# Nanobody substitutions at the HicB interface

The target is the pilus assembly protein HicB from Mycobacteriaceae, possibly a single domain of it: MTQYTYRAEWLPDEKEYIGRCLEFPLLWSRGLSAGAAIADIEKQVEQEVADLLASDMDPPESLTDRHYTGKFMVRASPMLHARLTVEATEQGVSLNQWVIQKLAGRPPVSLSDFY

The starting binder is a nanobody of 119 residues: QVQLQESGGGLVQPGGSLRLSCAASGFTFENYAMSWVRQAPGEGREWVSVIDGVDGSTYYADSVKGRFTIARDNVKNTLYLLMDSLKSDDTAVYYCARAATPRGPLSSWGQGTQVTVSS

Predicted complex (target, then binder):
């Protein structure tokens, strides 16, 4: 059983809940309660995983049940790269340390920033 | 059982147009995002377009944006791909599929329809 991340959201215009799974962003369900929407999207995801395995395809990896090294590549414009390098030098820190400060200091603005 | 049947492919000259169709059965079509992918001989599958089941939002690969239009008819359970301004690079077998991720693996797809753009 793969440990995926589920969400339910109330949609006022539709007068019902929409269920989603983060690892399968194009699947969705509906329900009159948040619990019903979650149950339905779980069933859809279970069926999709079964269908993928039957087709000898790997399902998406869980976003939360995996190992993260903390290392990843970022590709930025030459202008942003230069600006960050100058700023880090002025602050007396490595470019990596400066970038981490910028990323960790940004407050959340909305759920839409995650889509 | 999920069944998807593509049709509408053929031979066309560069700059020409085609409309592909995909008849779907065995599932509640309107509840699923649907996708077109293509595969040129000897190459991997390339994502072309997806249409969301929630609000009908459409998305396209950069290589086809502005030339291809994805559409669906939930009454007829049919997915369409309207292809304009075709190029030789568009030559491939085109498949329709249920989509669960924008670029992830596909669990259900049809037999495909051949599109050939001869220059």
């Amino acid at each position: 059983m793969t440990q995926y991340t589920y969400r339910a959201e109330w949609l006022p215009d539709e007068k019902e809940y929409i269920g989603r799974c983060l690892e399968f962003p194009l699947l969705w369900s509906r329900g009159l309660s948040a619990g019903a929407a979650i149950a339905d999207i779980e069933k859809q995801v279970e069926q999709e995983v079964a269908d993928l395995l039957a087709s000898d395809m790997d399902p998406p990896e869980s976003l939360t049940d995996r190992h993260y090294t903390g290392k990843f590549m970022v590709r930025a414009s030459p202008m942003l790269h230069a600006r960050l390098t100058v700023e880090a030098t002025e602050q007396g820190v490595s470019l990596n340390q400066w970038v981490i400060q910028k990323l960790a200091g940004r407050p959340p603005v909305s759920l839409s920033d995650f889509y | 059982q999920v069944q998807l049947q593509e049709s509408g492919g053929g031979l066309v000259q560069p700059g020409g147009s085609l409309r592909l169709s995909c008849a779907a059965s065995g599932f509640t079509f309107e509840n699923y995002a649907m996708s077109w992918v293509r595969q040129a001989p000897g190459e991997g599958r390339e994502w072309v377009s997806v249409i969301d089941g929630v609000d009908g939002s459409t998305y396209y690969a950069d290589s086809v944006k502005g030339r291809f239009t994805i559409a669906r008819d939930n009454v007829k359970n049919t997915l369409y791909l309207l292809m304009d301004s075709l190029k030789s690079d568009d030559t491939a077998v085109y498949y329709c599929a249920r989509a669960a991720t924008p670029r992830g693996p596909l669990s259900s797809w049809g037999q495909g329809t051949q599109v050939t753009v001869s220059s």

The site on HicB includes a largely nonpolar loop (Phe24, Pro25, Leu26, Leu27, Trp28) and the strand residues Leu11, Ile18, Arg20 and Arg30. A helical face contributes Gln44, Glu48, Asp51, Leu52 and Ser55, followed by a loop bearing Met57. Numbering is sequential along each chain and follows no antibody scheme.

All structures and changes in binding are computed, not measured. Each round is compared with the running best, initially the starting nanobody.

## CDR1, CDR2 and the middle of CDR3

Round 1 tests Y32T+V50Y, in CDR1 and CDR2. The starting nanobody has no reliable placement on HicB, so none of its residues has assignable contacts. Following Y32T+V50Y, predicted binding is reduced. The variant also lacks a settled pose, and the effects of removing one aromatic ring and adding another cannot be separated.

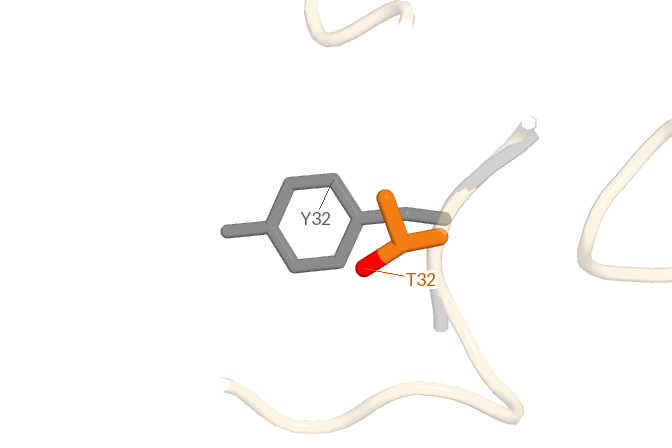
Y32T, with the old binder laid onto the new pose and no target residue near enough to draw; close-ups show old side chains in gray, new ones in orange and target residues in blue. In every panel, a dashed line is a polar contact in that particular model; a bond that most other predictions lack is treated as absent in the text.

Round 2 tests T101N, exchanging a branched, hydroxyl-bearing side chain in CDR3 for an amide. As far as modelled binding goes, the substitution is detrimental. Asn101 lacks threonine's methyl group, but no dependable contacts link that difference to the result.

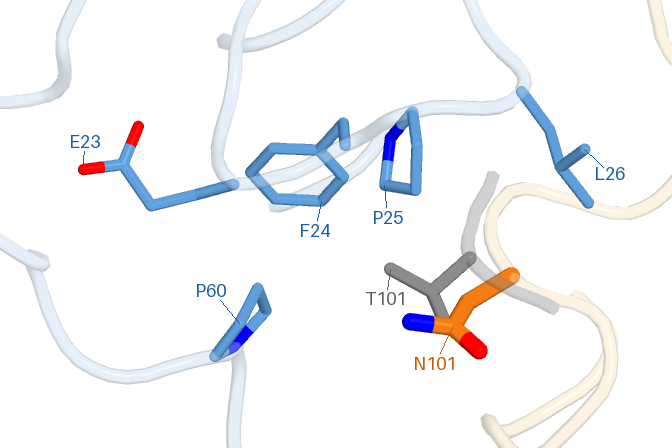
T101N with target Glu23, Phe24, Pro25, Leu26 and Pro60.

Round 3 replaces the same threonine with a larger, nonpolar residue through T101L. In the predictions, this appears to be neutral, and Thr101 stays. The pose remains uncertain, although the contrast with asparagine may mean that this position tolerates added hydrocarbon better than added polarity.

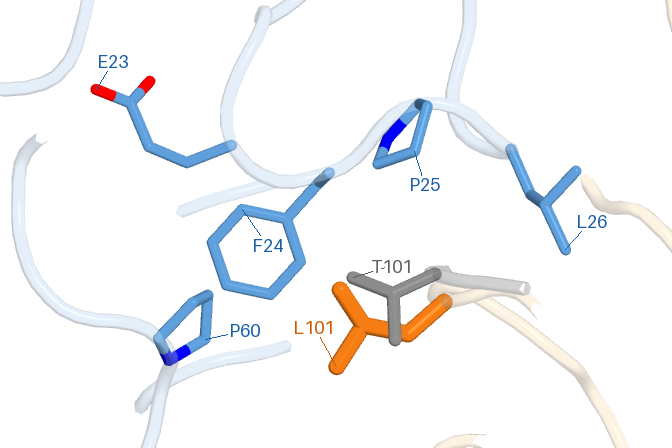
T101L with target Glu23, Phe24, Pro25, Leu26 and Pro60.

Round 4, A100Y+P102S, adds a bulky ring to CDR3 and removes a proline that restricts its backbone. Following this pair, computed binding is weaker. Crowding or a looser loop could be responsible, but the unresolved interface cannot distinguish them.

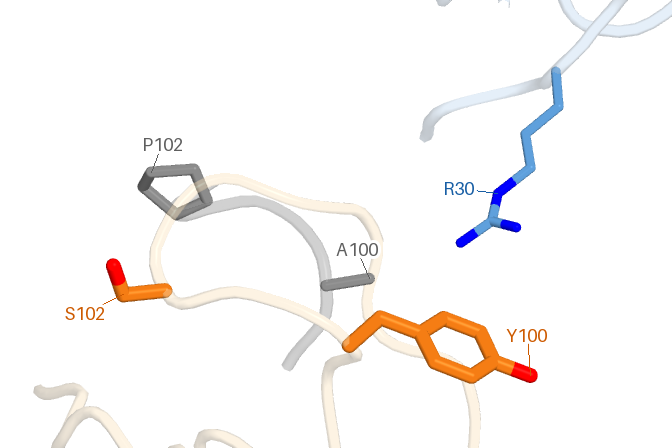
A100Y+P102S with target Arg30, the old binder laid onto the new pose.

Round 5 changes a small CDR1 amide to a large aromatic side chain with N31Y. For predicted binding, the substitution is unfavorable. Tyr31 has no trustworthy partners, leaving the cause open.

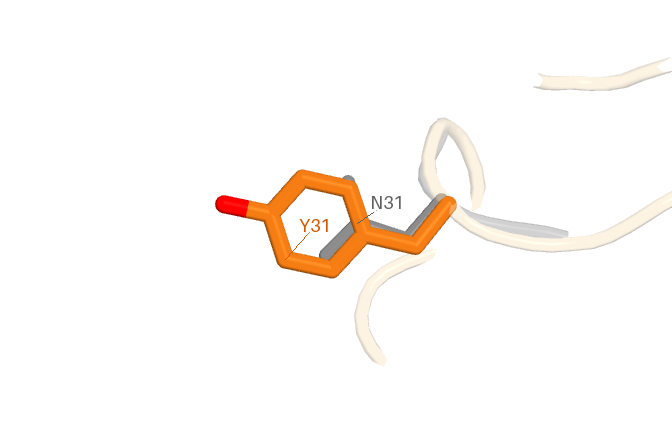
N31Y, with the old binder overlaid on the new pose and no target residue in drawing range.

Round 6, V54I+A100E, slightly enlarges a nonpolar CDR2 residue and puts a negative charge in CDR3. The pair appears to compromise modelled binding. Glutamate might be repelled by the acidic target helix, but the placement is uncertain and neither substitution is tested alone.

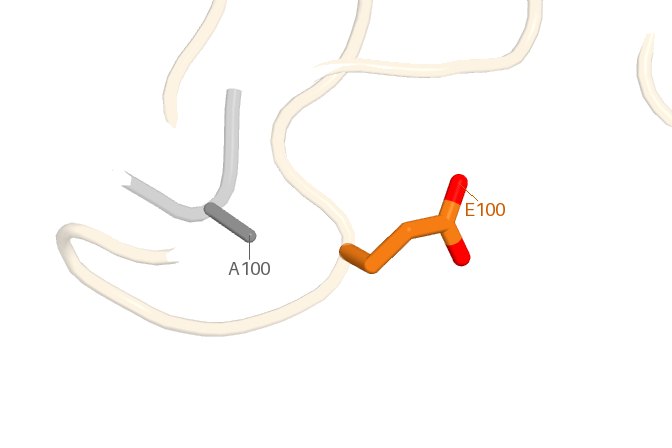
A100E, with the old binder overlaid on the new pose and no target residue close enough to show.

Round 7 removes the methyl group of binder Ala100 through A100G. Following the substitution, expected binding is reduced. There is still no firm pose; glycine's backbone freedom may make CDR3 more costly to order.

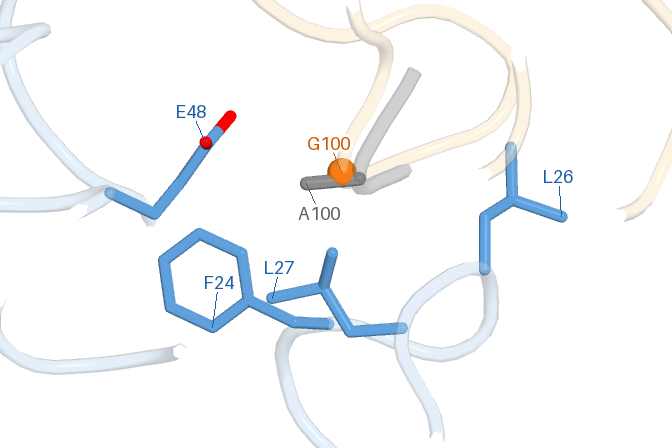
A100G with target Phe24, Leu26, Leu27 and Glu48.

## CDR2 and the later part of CDR3

Round 8, V50A+L106T, trims a CDR2 valine and makes a CDR3 leucine smaller and more polar. As far as predicted binding goes, the pair is neutral, and it is not retained. With the interface undefined, two minor effects cannot be told from two that cancel.

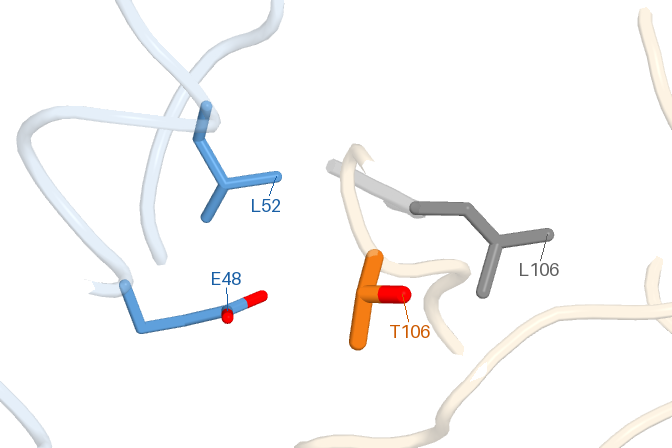
L106T with target Glu48 and Leu52.

Round 9 removes a serine side chain at the end of CDR3 with S108G. This appears to weaken computed binding. Extra flexibility at the base of the loop is a possible cause, though no reliable contacts support it.

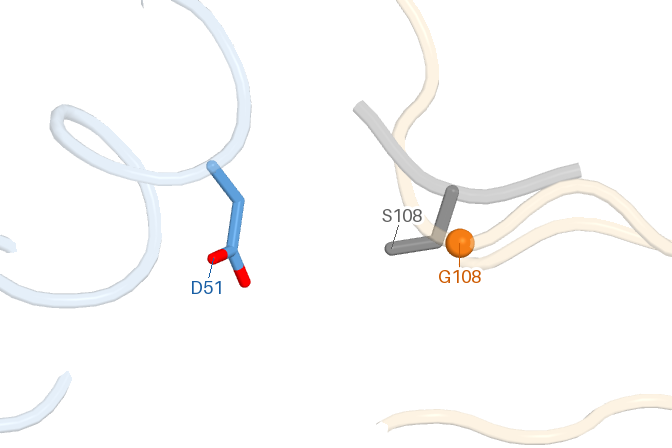
S108G with target Asp51.

Round 10, S107D, replaces the neighboring CDR3 hydroxyl with a carboxylate. Following S107D, predicted binding falls. A negative charge may be a poor match for target Glu48 and Asp51, but the model does not locate Asp107 with any certainty.

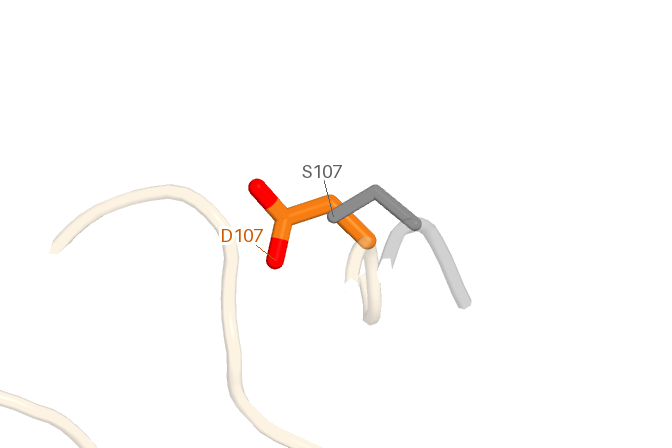
S107D, with the old binder laid onto the new pose and no target residue near enough to draw.

Round 11 keeps the hydroxyl of binder Ser107 and adds a methyl branch through S107T. In terms of modelled binding, this is detrimental. Contacts remain undefined, but threonine is uncharged, so charge alone cannot explain this position's sensitivity.

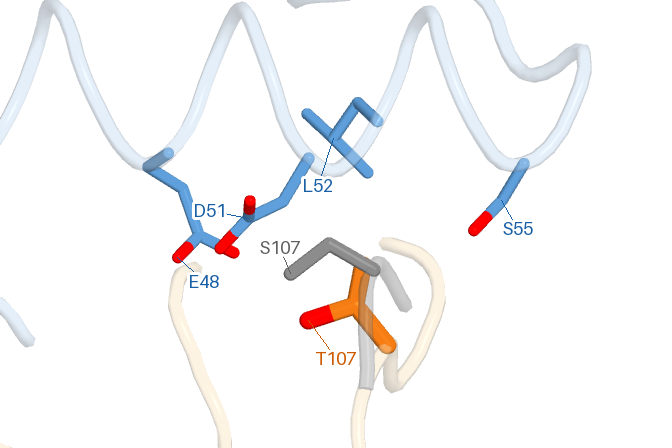
S107T with target Glu48, Asp51, Leu52 and Ser55.

Round 12 removes the same side chain altogether with S107G. In the predictions, this appears to compromise binding, again without a settled pose. Aspartate, threonine and glycine all rank below serine, suggesting a preference for a small, unbranched side chain with a hydroxyl.

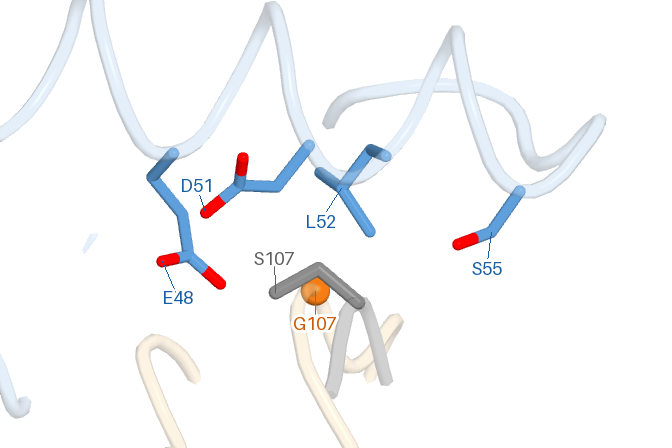
S107G with target Glu48, Asp51, Leu52 and Ser55.

Round 13, P105Y, exchanges a compact CDR3 proline for a projecting aromatic ring. Following the exchange, computed binding is reduced. Proline may help shape the loop, although the uncertain placement leaves this an inference.

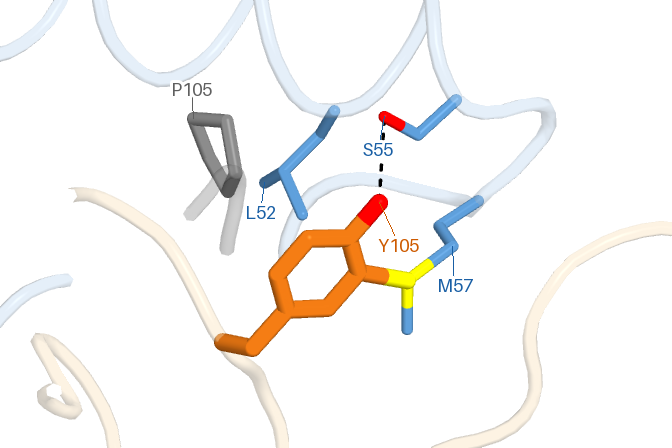
P105Y with target Leu52, Ser55 and Met57, the old binder laid onto the new pose.

## Positions across the three CDR loops

Round 14 replaces a CDR1 methyl group with a large indole through A33W. For predicted binding, the substitution is detrimental. Trp33 cannot be assigned contacts, but the position may have little room for bulk.

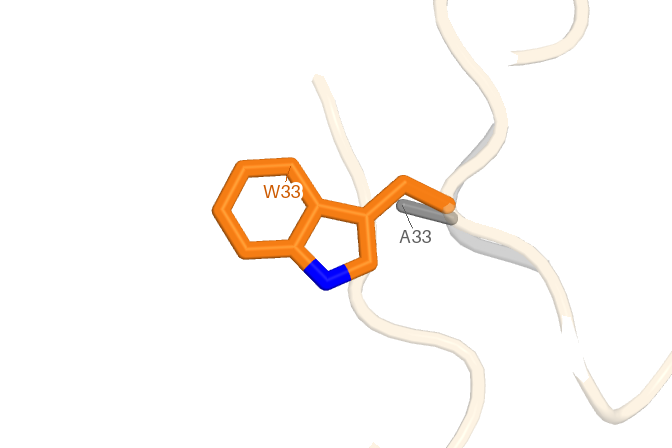
A33W, with the old binder overlaid on the new pose and no target residue in drawing range.

Round 15, P102F+S107T, changes two CDR3 residues whose partners are undefined in the running best. The pair appears to compromise modelled binding, so the starting nanobody remains the running best. The variant's pose is also unresolved. Because S107T is unfavorable alone, the loss cannot be pinned on Phe102.

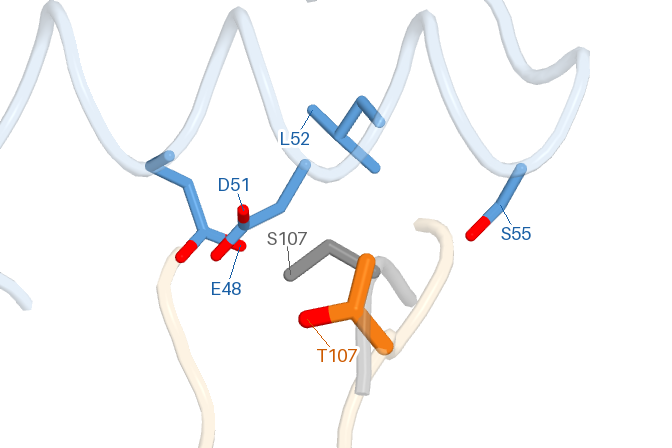
S107T with target Glu48, Asp51, Leu52 and Ser55.

Round 16 tests V54F+A100S, in CDR2 and CDR3, where neither Val54 nor Ala100 has established contacts. Following V54F+A100S, predicted binding is greatly enhanced, and this variant becomes the running best.

The nanobody now has a defined pose. Its Phe54 rests against target Leu11, Ile18, Arg20 and Trp28, a patch of aliphatic and aromatic surfaces that a phenyl ring plausibly covers better than valine does. Binder Ser100 fits against target Phe24, Leu27 and Glu48, hydrogen-bonds to Glu48, and forms a main-chain hydrogen bond with the backbone of target Leu26. Serine probably suits this spot because it offers a hydroxyl while letting the backbones approach. Neither substitution is tested alone, so the gain belongs to the pair.

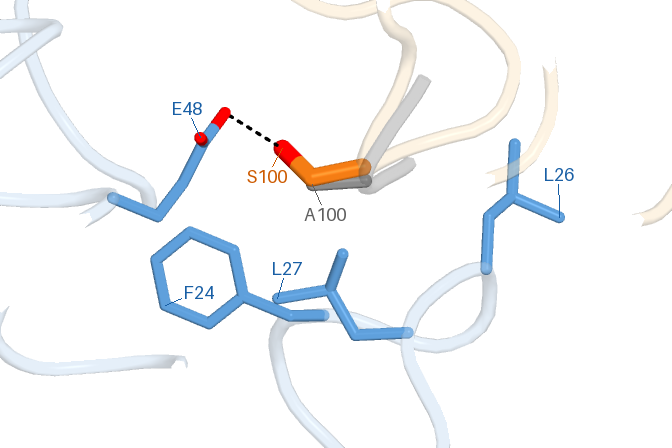
A100S with target Phe24, Leu26, Leu27 and Glu48.

Round 17 applies A99I in CDR3, where Ala99 only grazes target Leu26 and Leu27. As far as predicted binding goes, A99I is beneficial, and it is carried forward. Ile99 sits against target Leu26, suggesting that the larger hydrocarbon turns a marginal contact into useful nonpolar packing.

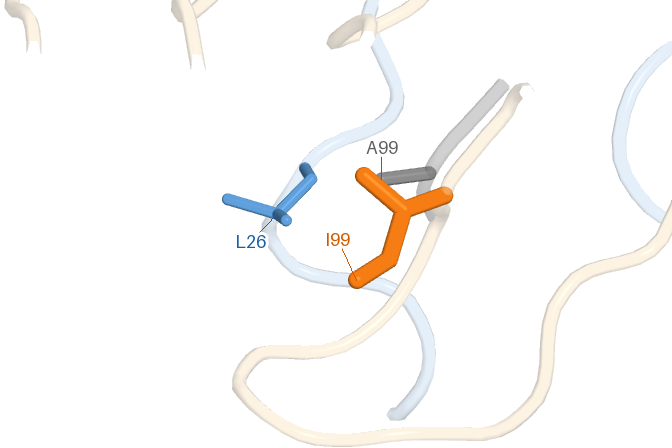
A99I with target Leu26.

Round 18 tests A33G in CDR1, where Ala33 lies against target Leu26. In the predictions, A33G appears to boost binding, and it joins the running best. The backbone of Gly33 now hydrogen-bonds to that of target Leu26, and binder Asn31 gains a similar bond with target Trp28. Removing the methyl group probably lets CDR1 lie closer along the target loop, which also fits the poorer result with tryptophan.

Other contacts shift as well. Binder Asp52 now meets target Leu26, binder Thr101 moves from target Phe24 to Pro25, and binder Ile99 loses its packing against Leu26. Whether isoleucine still helps in this arrangement is untested.

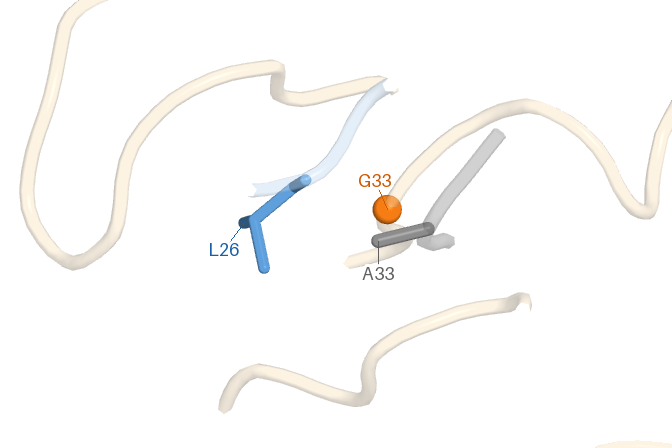
A33G with target Leu26.

## The whole interface

The best design overall carries A33G+V54F+A99I+A100S. Its interface is modelled with confidence, and its predicted binding ranks far above that of the starting nanobody.

Its sequence is: QVQLQESGGGLVQPGGSLRLSCAASGFTFENYGMSWVRQAPGEGREWVSVIDGFDGSTYYADSVKGRFTIARDNVKNTLYLLMDSLKSDDTAVYYCARISTPRGPLSSWGQGTQVTVSS

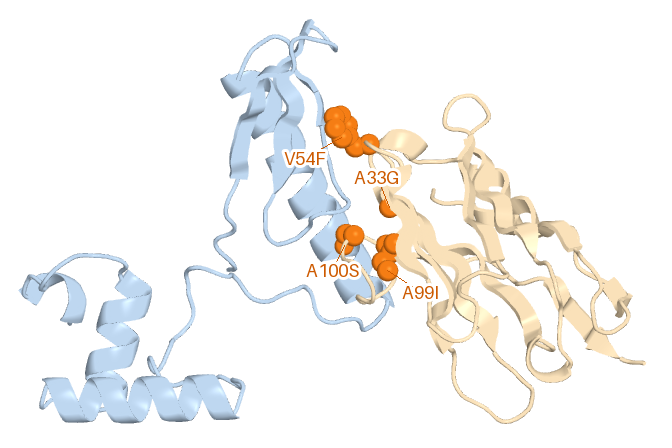
The final complex, with HicB in pale blue, the binder in pale orange and side chains that differ from the start as orange spheres.

The predictions favor a binder whose backbone pairs with the HicB loop, with binder Gly33 and Ser100 bonding to target Leu26 and binder Asn31 to target Trp28. This favors minimal bulk at position 33. A small hydrogen-bond donor at 100, facing target Glu48, is favored together with an aromatic ring at 54 over target Leu11, Ile18, Arg20 and Trp28. Isoleucine outranks alanine at 99, although its final role is unclear.

Unchanged residues complete the modelled interface. Binder Glu30 forms a salt bridge with target Arg30, and binder Arg98 with target Glu48 and Asp51, while binder Ser107 hydrogen-bonds to Glu48. Ring side chains supply packing: binder Tyr32 against target Leu27 and Gln44, Pro102 against target Pro25 and Leu26, Pro105 against target Leu52 and Met57, and framework Trp109 against target Ser55 and Met57.

On the evidence of single substitutions in the uncertainly placed starting nanobody, the predictions disfavor tyrosine at 31 or 105, tryptophan at 33, asparagine at 101, glycine at 100 or 108, and every tested replacement of Ser107. Overall, they favor small residues where the backbones meet, aromatic bulk over the target's strand patch, and hydroxyl or positively charged groups facing its acidic helix.